# Editing a minibinder against a Knr4/Smi1-like protein

The target is a Knr4/Smi1-like domain-containing protein from Flavobacterium.

Target sequence: MKFMNFIDFGKISLDIEGSSHEQIHLVETELGFKIPLALKEYLLVMGEKTNFYEYWDEHGTKELVKLKLWIYEWIDKYRSEGIGLSELKTILPFFNFQDTFFYVPIEEGNENPPVYAFDINDTPTIRKLNDSFTDFVLERYNKILKNPDRSDLHNPNLSV

Starting binder: MRTIDQILAYSKAQLEKHKQLYQKWKADPAARANPQDKKFLLMMLKMALERLRRMHAHLLKTGLYDPAEVNRKLNELKSKYEEIIADVEGQ

Co-folded model of the target and the binder:
């Protein structure tokens, strides 16, 4: 792996299962574009199952198509209302937490794209969170290391 | 280990926000007449309810929390969303 091999997941207890290349390819076919390599490597490690995020939040390989459809419903609504979303980039959301979508832009040749947050509240906002997807993953990993009281990140069933 | 109240803190705040959006929509005849405003309100509410259902199932599965407390607290939040959704759909 080019992007995910520098994160030492062995320092934290993770309940993880990766997606197959075939599963990811089927999702790419339905999306109509290739998933950026850094995100694809993440899915190969944790795309089927992970406690890296809350279990009840939407993430992972099988959620990607649904998340894309959802975020574009909101984007198209706000564009039709003339609210500040005129940028025409293709995007891929990979994680939804409450009213916030986390996404990467899809740009040819960008294997490790920046991460943005799109809030679907009364006044939609877009915030750049990280310069790369790898930095987003690393930042969350470091938060887990610094806050060991988050037992939900260690899956309580693994602590037996 | 987080308590159930700590786990639910953001969900409770989001419910109050979603209740305010629902009341604003309900009080506005133009919004109620607009099928897109109804659609997006329902989408927001149903996304939150689905997350609560996932959370409820997971907390029971872990075995780390009193099932009676989990059921009571999660059902209270879920019932509020179900009541609001039913009212919006009936308009």
């Amino acid at each position: 792996m080019k992007f995910m091999n520098f994160i030492d997941f062995g320092k934290i207890s993770l309940d993880i299962e990766g997606s197959s290349h075939e599963q990811i390819h089927l999702v790419e076919t339905e999306l109509g574009f290739k998933i950026p390599l850094a995100l694809k490597e993440y899915l190969l490690v944790m795309g089927e199952k992970t406690n890296f995020y809350e279990y009840w939040d939407e993430h992972g390989t099988k959620e990607l198509v649904k998340l894309k459809l959802w975020i574009y419903e909101w984007i198209d609504k706000y564009r039709s209302e003339g609210i500040g979303l005129s940028e025409l980039k293709t995007i891929l959301p990979f994680f939804n937490f409450q009213d916030t979508f986390f996404y990467v832009p899809i740009e040819e040749g960008n294997e490790n794209p920046p991460v943005y947050a799109f809030d679907i509240n009364d006044t939609p906002t877009i915030r750049k969170l990280n310069d790369s997807f790898t930095d987003f993953v690393l930042e969350r990993y470091n938060k887990i290391l610094k806050n060991p009281d988050r037992s939900d990140l260690h899956n309580p069933n693994l602590s037996v | 280990m987080r308590t159930i109240d700590q786990i639910l803190a953001y969900s409770k705040a989001q419910l109050e926000k979603h209740k305010q959006l629902y009341q604003k929509w309900k009080a506005d005849p133009a919004a109620r007449a607009n099928p897109q405003d109804k659609k997006f309100l329902l989408m927001m509410l149903k996304m939150a309810l689905e997350r609560l259902r996932r959370m409820h199932a997971h907390l029971l599965k872990t075995g780390l929390y009193d099932p009676a407390e989990v059921n009571r607290k999660l059902n209270e939040l879920k019932s509020k969303y179900e009541e609001i959704i039913a009212d919006v759909e009936g308009q």

Every structure here is modelled and every verdict on binding comes from a prediction of the interface, with nothing measured.

## The first helix and the N-terminal loop

What happens when Y10D trades an aromatic ring in the binder's first helix for a short acid? Predicted affinity rises, and the variant becomes the parent for the next edit. Tyr10 lay against the target's Phe97 and Gln98. Asp10 still meets Phe97, hydrogen-bonds to Gln98 through its own backbone, and adds a hydrogen bond to the target's His154. A smaller, more polar residue seems to suit this spot.

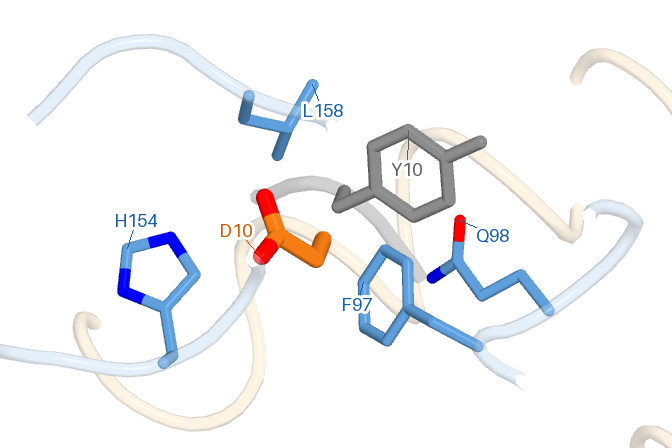
Y10D beside the target's Phe97, Gln98 and His154, with the old side chain gray, the new one orange and target residues blue. These views use one predicted model apiece and draw its polar contacts as dashes; a bond that most other predictions lack is treated as absent in the text.

How does R2Y fare in the binder's N-terminal loop? The calculation strongly disfavors it. Arg2 forms a salt bridge with the target's Glu54, hydrogen-bonds to the backbone of Ser151 and rests against Asp152. Tyrosine manages only a contact with Leu153, and the binder's Asp10 loses Phe97 and Gln98. These acidic surroundings probably call for a positive charge.

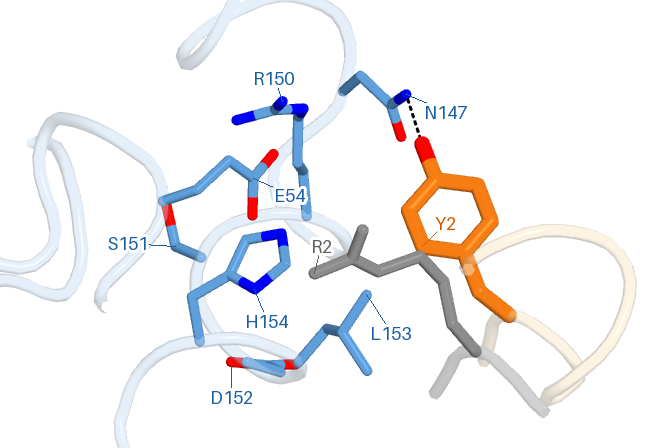
R2Y with the target's Glu54, Ser151, Asp152 and Leu153.

And K24H, farther along the first helix? Predicted affinity falls sharply. Lys24 only grazes the target's Asp122, and histidine makes no lasting contact. Elsewhere, the binder's Arg54 loses its salt bridge to the target's Glu58. A shorter, mostly neutral side chain should attract aspartate less, but so faint a contact hardly explains the size of the drop.

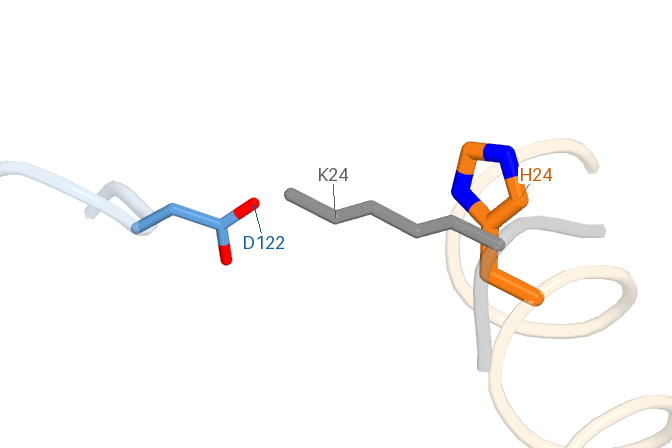
R51V aside, this view shows K24H next to the target's Asp122.

## The middle of the third helix

What does R51V do in the binder's third helix? It is heavily disfavored by the calculation. Arg51 lies along the target's Trp56 and Phe97 while forming a salt bridge with Asp57. Valine merely brushes Trp56 and Asp57. Arginine apparently does two jobs here, covering aromatic rings and pairing with an acid, and valine has neither the reach nor the charge.

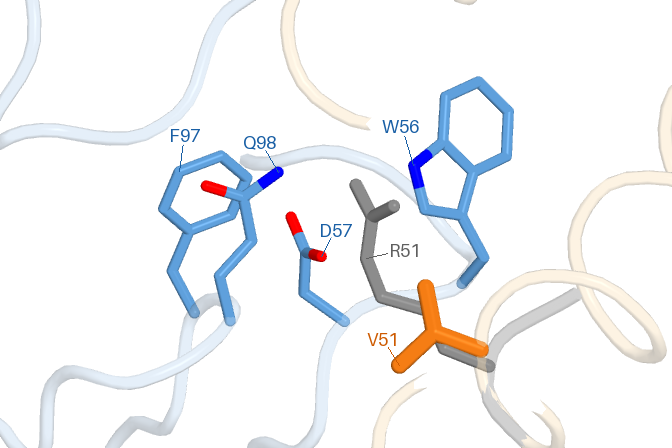
R51V among the target's Trp56, Asp57 and Phe97.

One turn away, what comes of M47K, which puts a charge beside aromatic rings? Predicted affinity rises substantially, so the parent now carries Y10D+M47K. Met47 sat against the target's Trp70 and Phe101. Lysine gives up Phe101 but keeps Trp70, and it hydrogen-bonds to Asn96 and the backbone of Gln98. The likely advantage is that its hydrocarbon stem stands in for methionine while its amino tip satisfies polar groups. The binder's Lys17 also gains a hydrogen bond to the backbone of the target's Ile120.

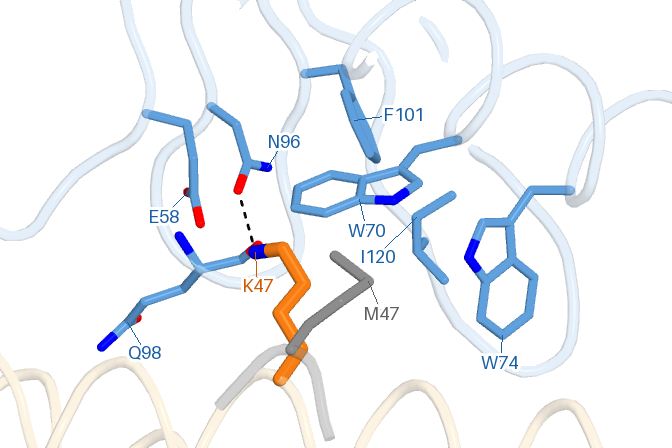
M47K with the target's Trp70, Asn96, Gln98 and Phe101.

## The end of the third helix and the adjoining loop

Does Y65L, in the loop after the third helix, make a difference? Predicted affinity holds level, and the parent stays. Tyr65 hydrogen-bonds to the target's Asp152, whereas leucine has no hydroxyl and makes no regular contact. That bond seems to be worth little, perhaps because water can replace it.

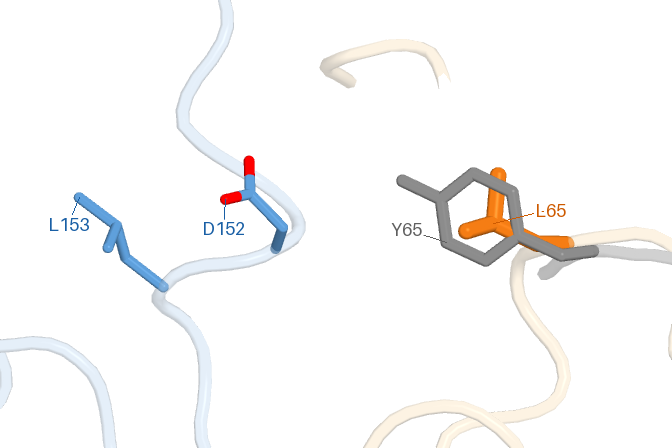
Y65L near the target's Asp152 and Leu153.

What about K61S, at the end of that helix? The calculation is indifferent. Neither Lys61 nor the small, neutral serine keeps in touch with the target, so there is no evident interaction to lose.

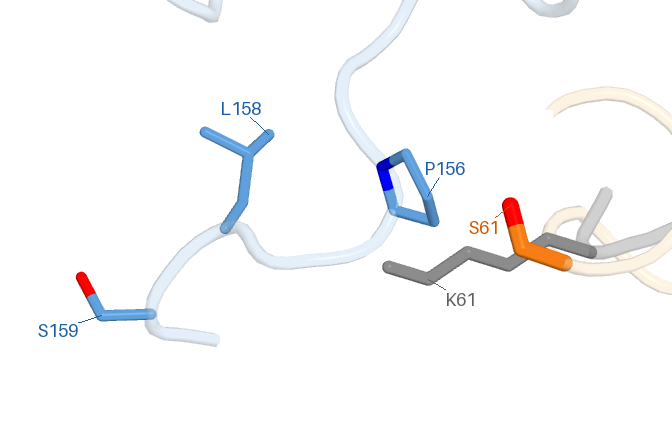
K61S with the target's Pro156, Leu158 and Ser159.

## Across both helices and their loops

How does R2Y behave now that the parent has Lys47? Predicted affinity falls. In this parent, Arg2 pairs with the target's Glu54 and lies against Arg150 despite their matching charges. Tyrosine holds neither, and the binder's Lys47 loses its bond to the target's Gln98 backbone. The Glu54 salt bridge is lost in both backgrounds, which makes it the likeliest common cause.

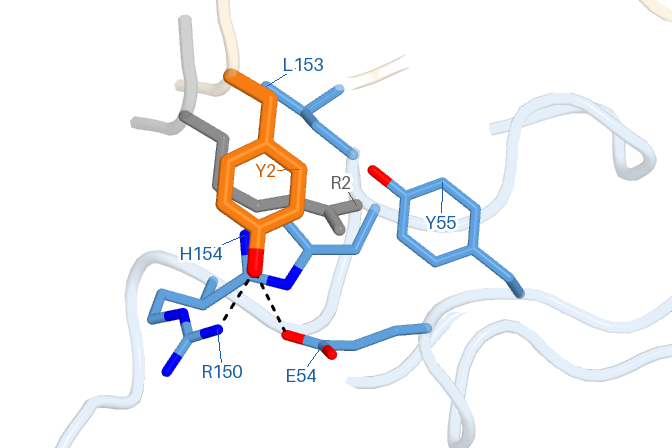
R2Y with the target's Glu54 and Arg150.

What follows when S11A removes a hydroxyl from the first helix? Predicted affinity is essentially unchanged. Ser11 skims the target's Gln98, and Ala11 hydrogen-bonds to it through the binder's backbone. The hydroxyl looks dispensable, but the new bond brings no clear gain, so the edit is not kept.

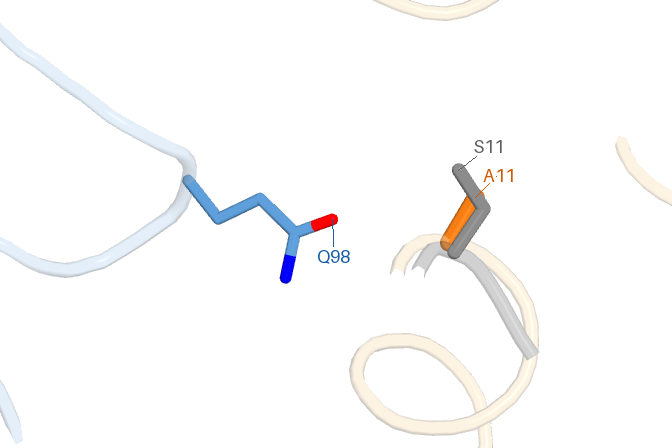
S11A beside the target's Gln98.

Does the position of a branch matter in L64I? The calculation rates the two about equally. The binder's Leu64 leans on the target's Asp152, and isoleucine lets that contact go. A nonpolar side chain against an acid presumably contributes little.

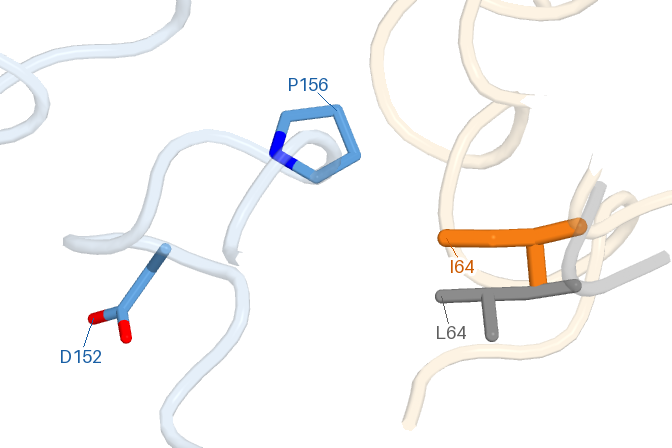
L64I with the target's Asp152 and Pro156.

What if Q14L replaces an amide in the first helix with a hydrocarbon? Predicted affinity stays about where it was, and Gln14 remains. Leucine preserves the contact with the target's Gln98 but cannot make glutamine's hydrogen bond to Asp99. Meanwhile the binder's Arg2 gains a salt bridge with the target's Asp152. Either the lost bond is minor or the changes offset each other.

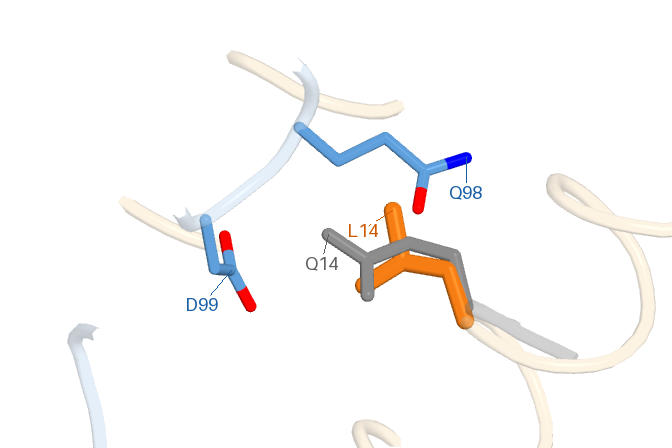
Q14L against the target's Gln98 and Asp99.

How does the first helix take L21V? The variant is disfavored by the calculation. Leu21 lightly touches the target's Asn121 and Asp122, and the shorter valine does not reliably reach them. That small loss may not be the whole reason, since valine also favors a helix less than leucine does.

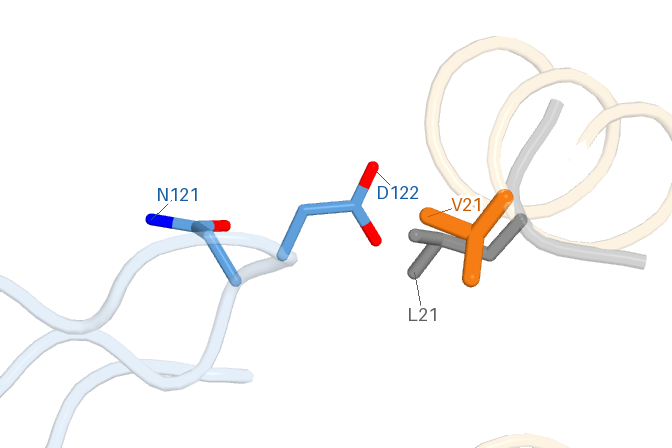
L21V near the target's Asn121 and Asp122.

What does one more methylene do in D10E? Predicted affinity barely moves, so Asp10 stays. Glutamate keeps both the contact with the target's Phe97 and the bond from the binder's backbone to Gln98. Either acid serves, though these variants cannot tell us whether the earlier gain came from adding charge or removing the ring.

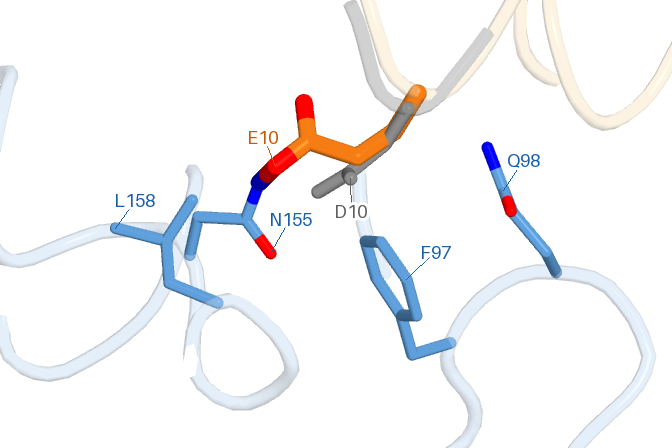
D10E with the target's Phe97 and Gln98.

Back on the third helix, what does the large ring of K61Y bring? The calculation shows no real preference. Despite its bulk, tyrosine settles against the target no more than lysine does.

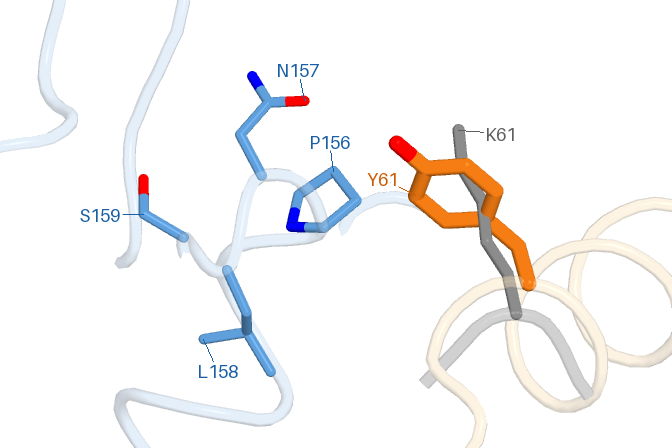
K61Y with the target's Pro156, Asn157, Leu158 and Ser159.

What is the effect of F40G, early in the same helix? Predicted affinity drops steeply. Phe40 nestles against Glu73, Trp74 and Lys77 on a target helix, and glycine leaves only a faint touch on Trp74. The binder repositions, and its Met44 loses the target's Asp99. The ring probably anchors this end, and glycine may also loosen the binder's helix.

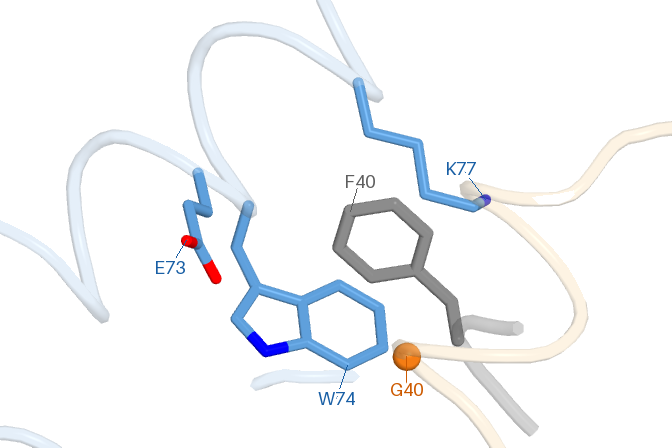
F40G facing the target's Glu73, Trp74 and Lys77.

Does an aliphatic side chain change the picture in K61L? Predicted affinity is much the same. Leucine, like lysine, finds no consistent partner on the target. With serine and tyrosine also neutral, binder position 61 appears to lie outside the working interface.

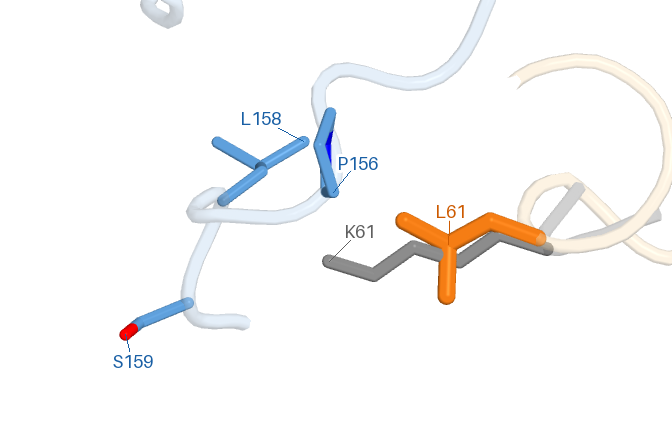
K61L with the target's Pro156, Leu158 and Ser159.

And L21N, a polar residue in the first helix? The calculation disfavors it by a wide margin. Asparagine loses leucine's light contact with the target's Asn121 and Asp122, and the binder sits differently. Some new contacts form, but its Arg2, Ile7 and Asp10 part from the target's Glu54, Trp56 and Phe97, respectively. Since valine also does worse, Leu21 may support the shape of the binder more than it grips the target.

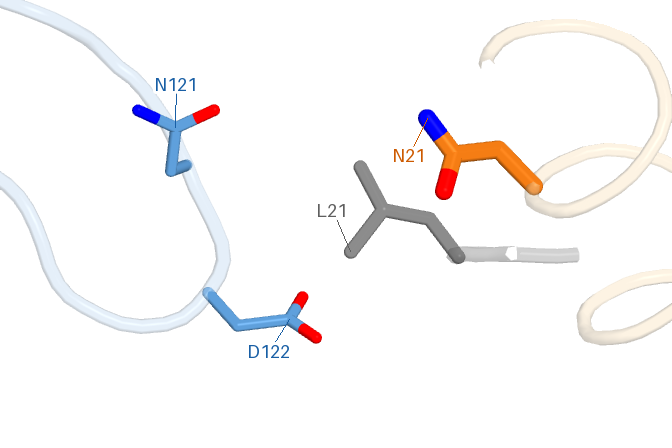
L21N near the target's Asn121 and Asp122.

What does D37P do at the start of the third helix? Predicted affinity neither rises nor falls appreciably, and the parent stands. Asp37 sits near the target's Glu81, another negative charge. Proline removes that pairing and makes no stable contact of its own, so any repulsion is probably weak.

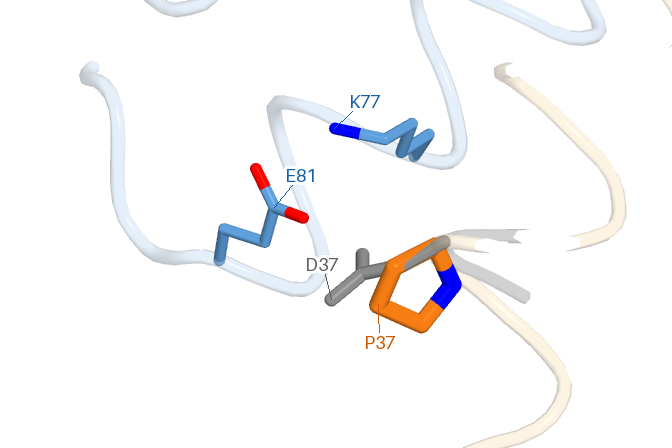
D37P with the target's Lys77 and Glu81.

## The whole interface

The best design is Y10D+M47K. Its predicted affinity is far above that of the starting binder, and its interface is modelled with confidence.

Final binder: MRTIDQILADSKAQLEKHKQLYQKWKADPAARANPQDKKFLLMMLKKALERLRRMHAHLLKTGLYDPAEVNRKLNELKSKYEEIIADVEGQ

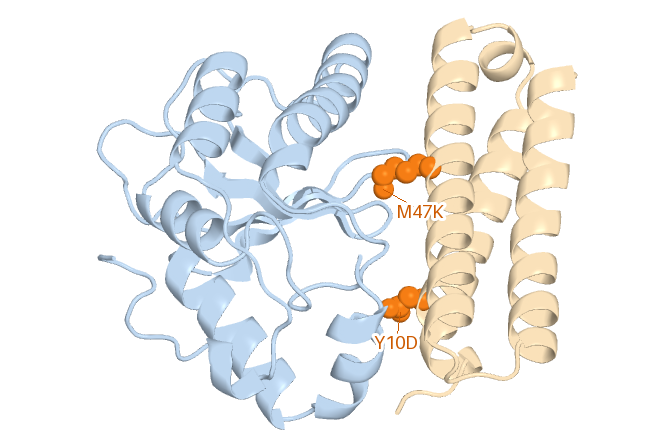
The final complex, with the target pale blue, the binder pale orange and the side chains that differ from the start as orange spheres.

What, then, does this target want? The predictions favor a third helix that covers the target's tryptophans and supplies polar partners for their neighbors. That means a large ring at binder position 40 against Trp74, lysine at 47 reaching past Trp70 to Asn96 and Gln98, and arginine at 51 joining Trp56 to Asp57. The binder's Ile7, Met55 and His58 also surround Trp56, and its Arg54 pairs with the target's Glu58, though these positions are untested.

Toward the binder's N-terminus, the predictions favor arginine at 2 for the target's Glu54, an acid over tyrosine at 10, and leucine at 21. They also favor lysine at 24, which forms a salt bridge with the target's Asp122 in the final model. Binder positions 11, 14, 37, 61, 64 and 65 tolerate the substitutions tried. The edits to avoid, by these calculations, are those that shrink Phe40 or Arg51, take the positive charge from Arg2 or Lys24, or swap Leu21 for a shorter or polar residue.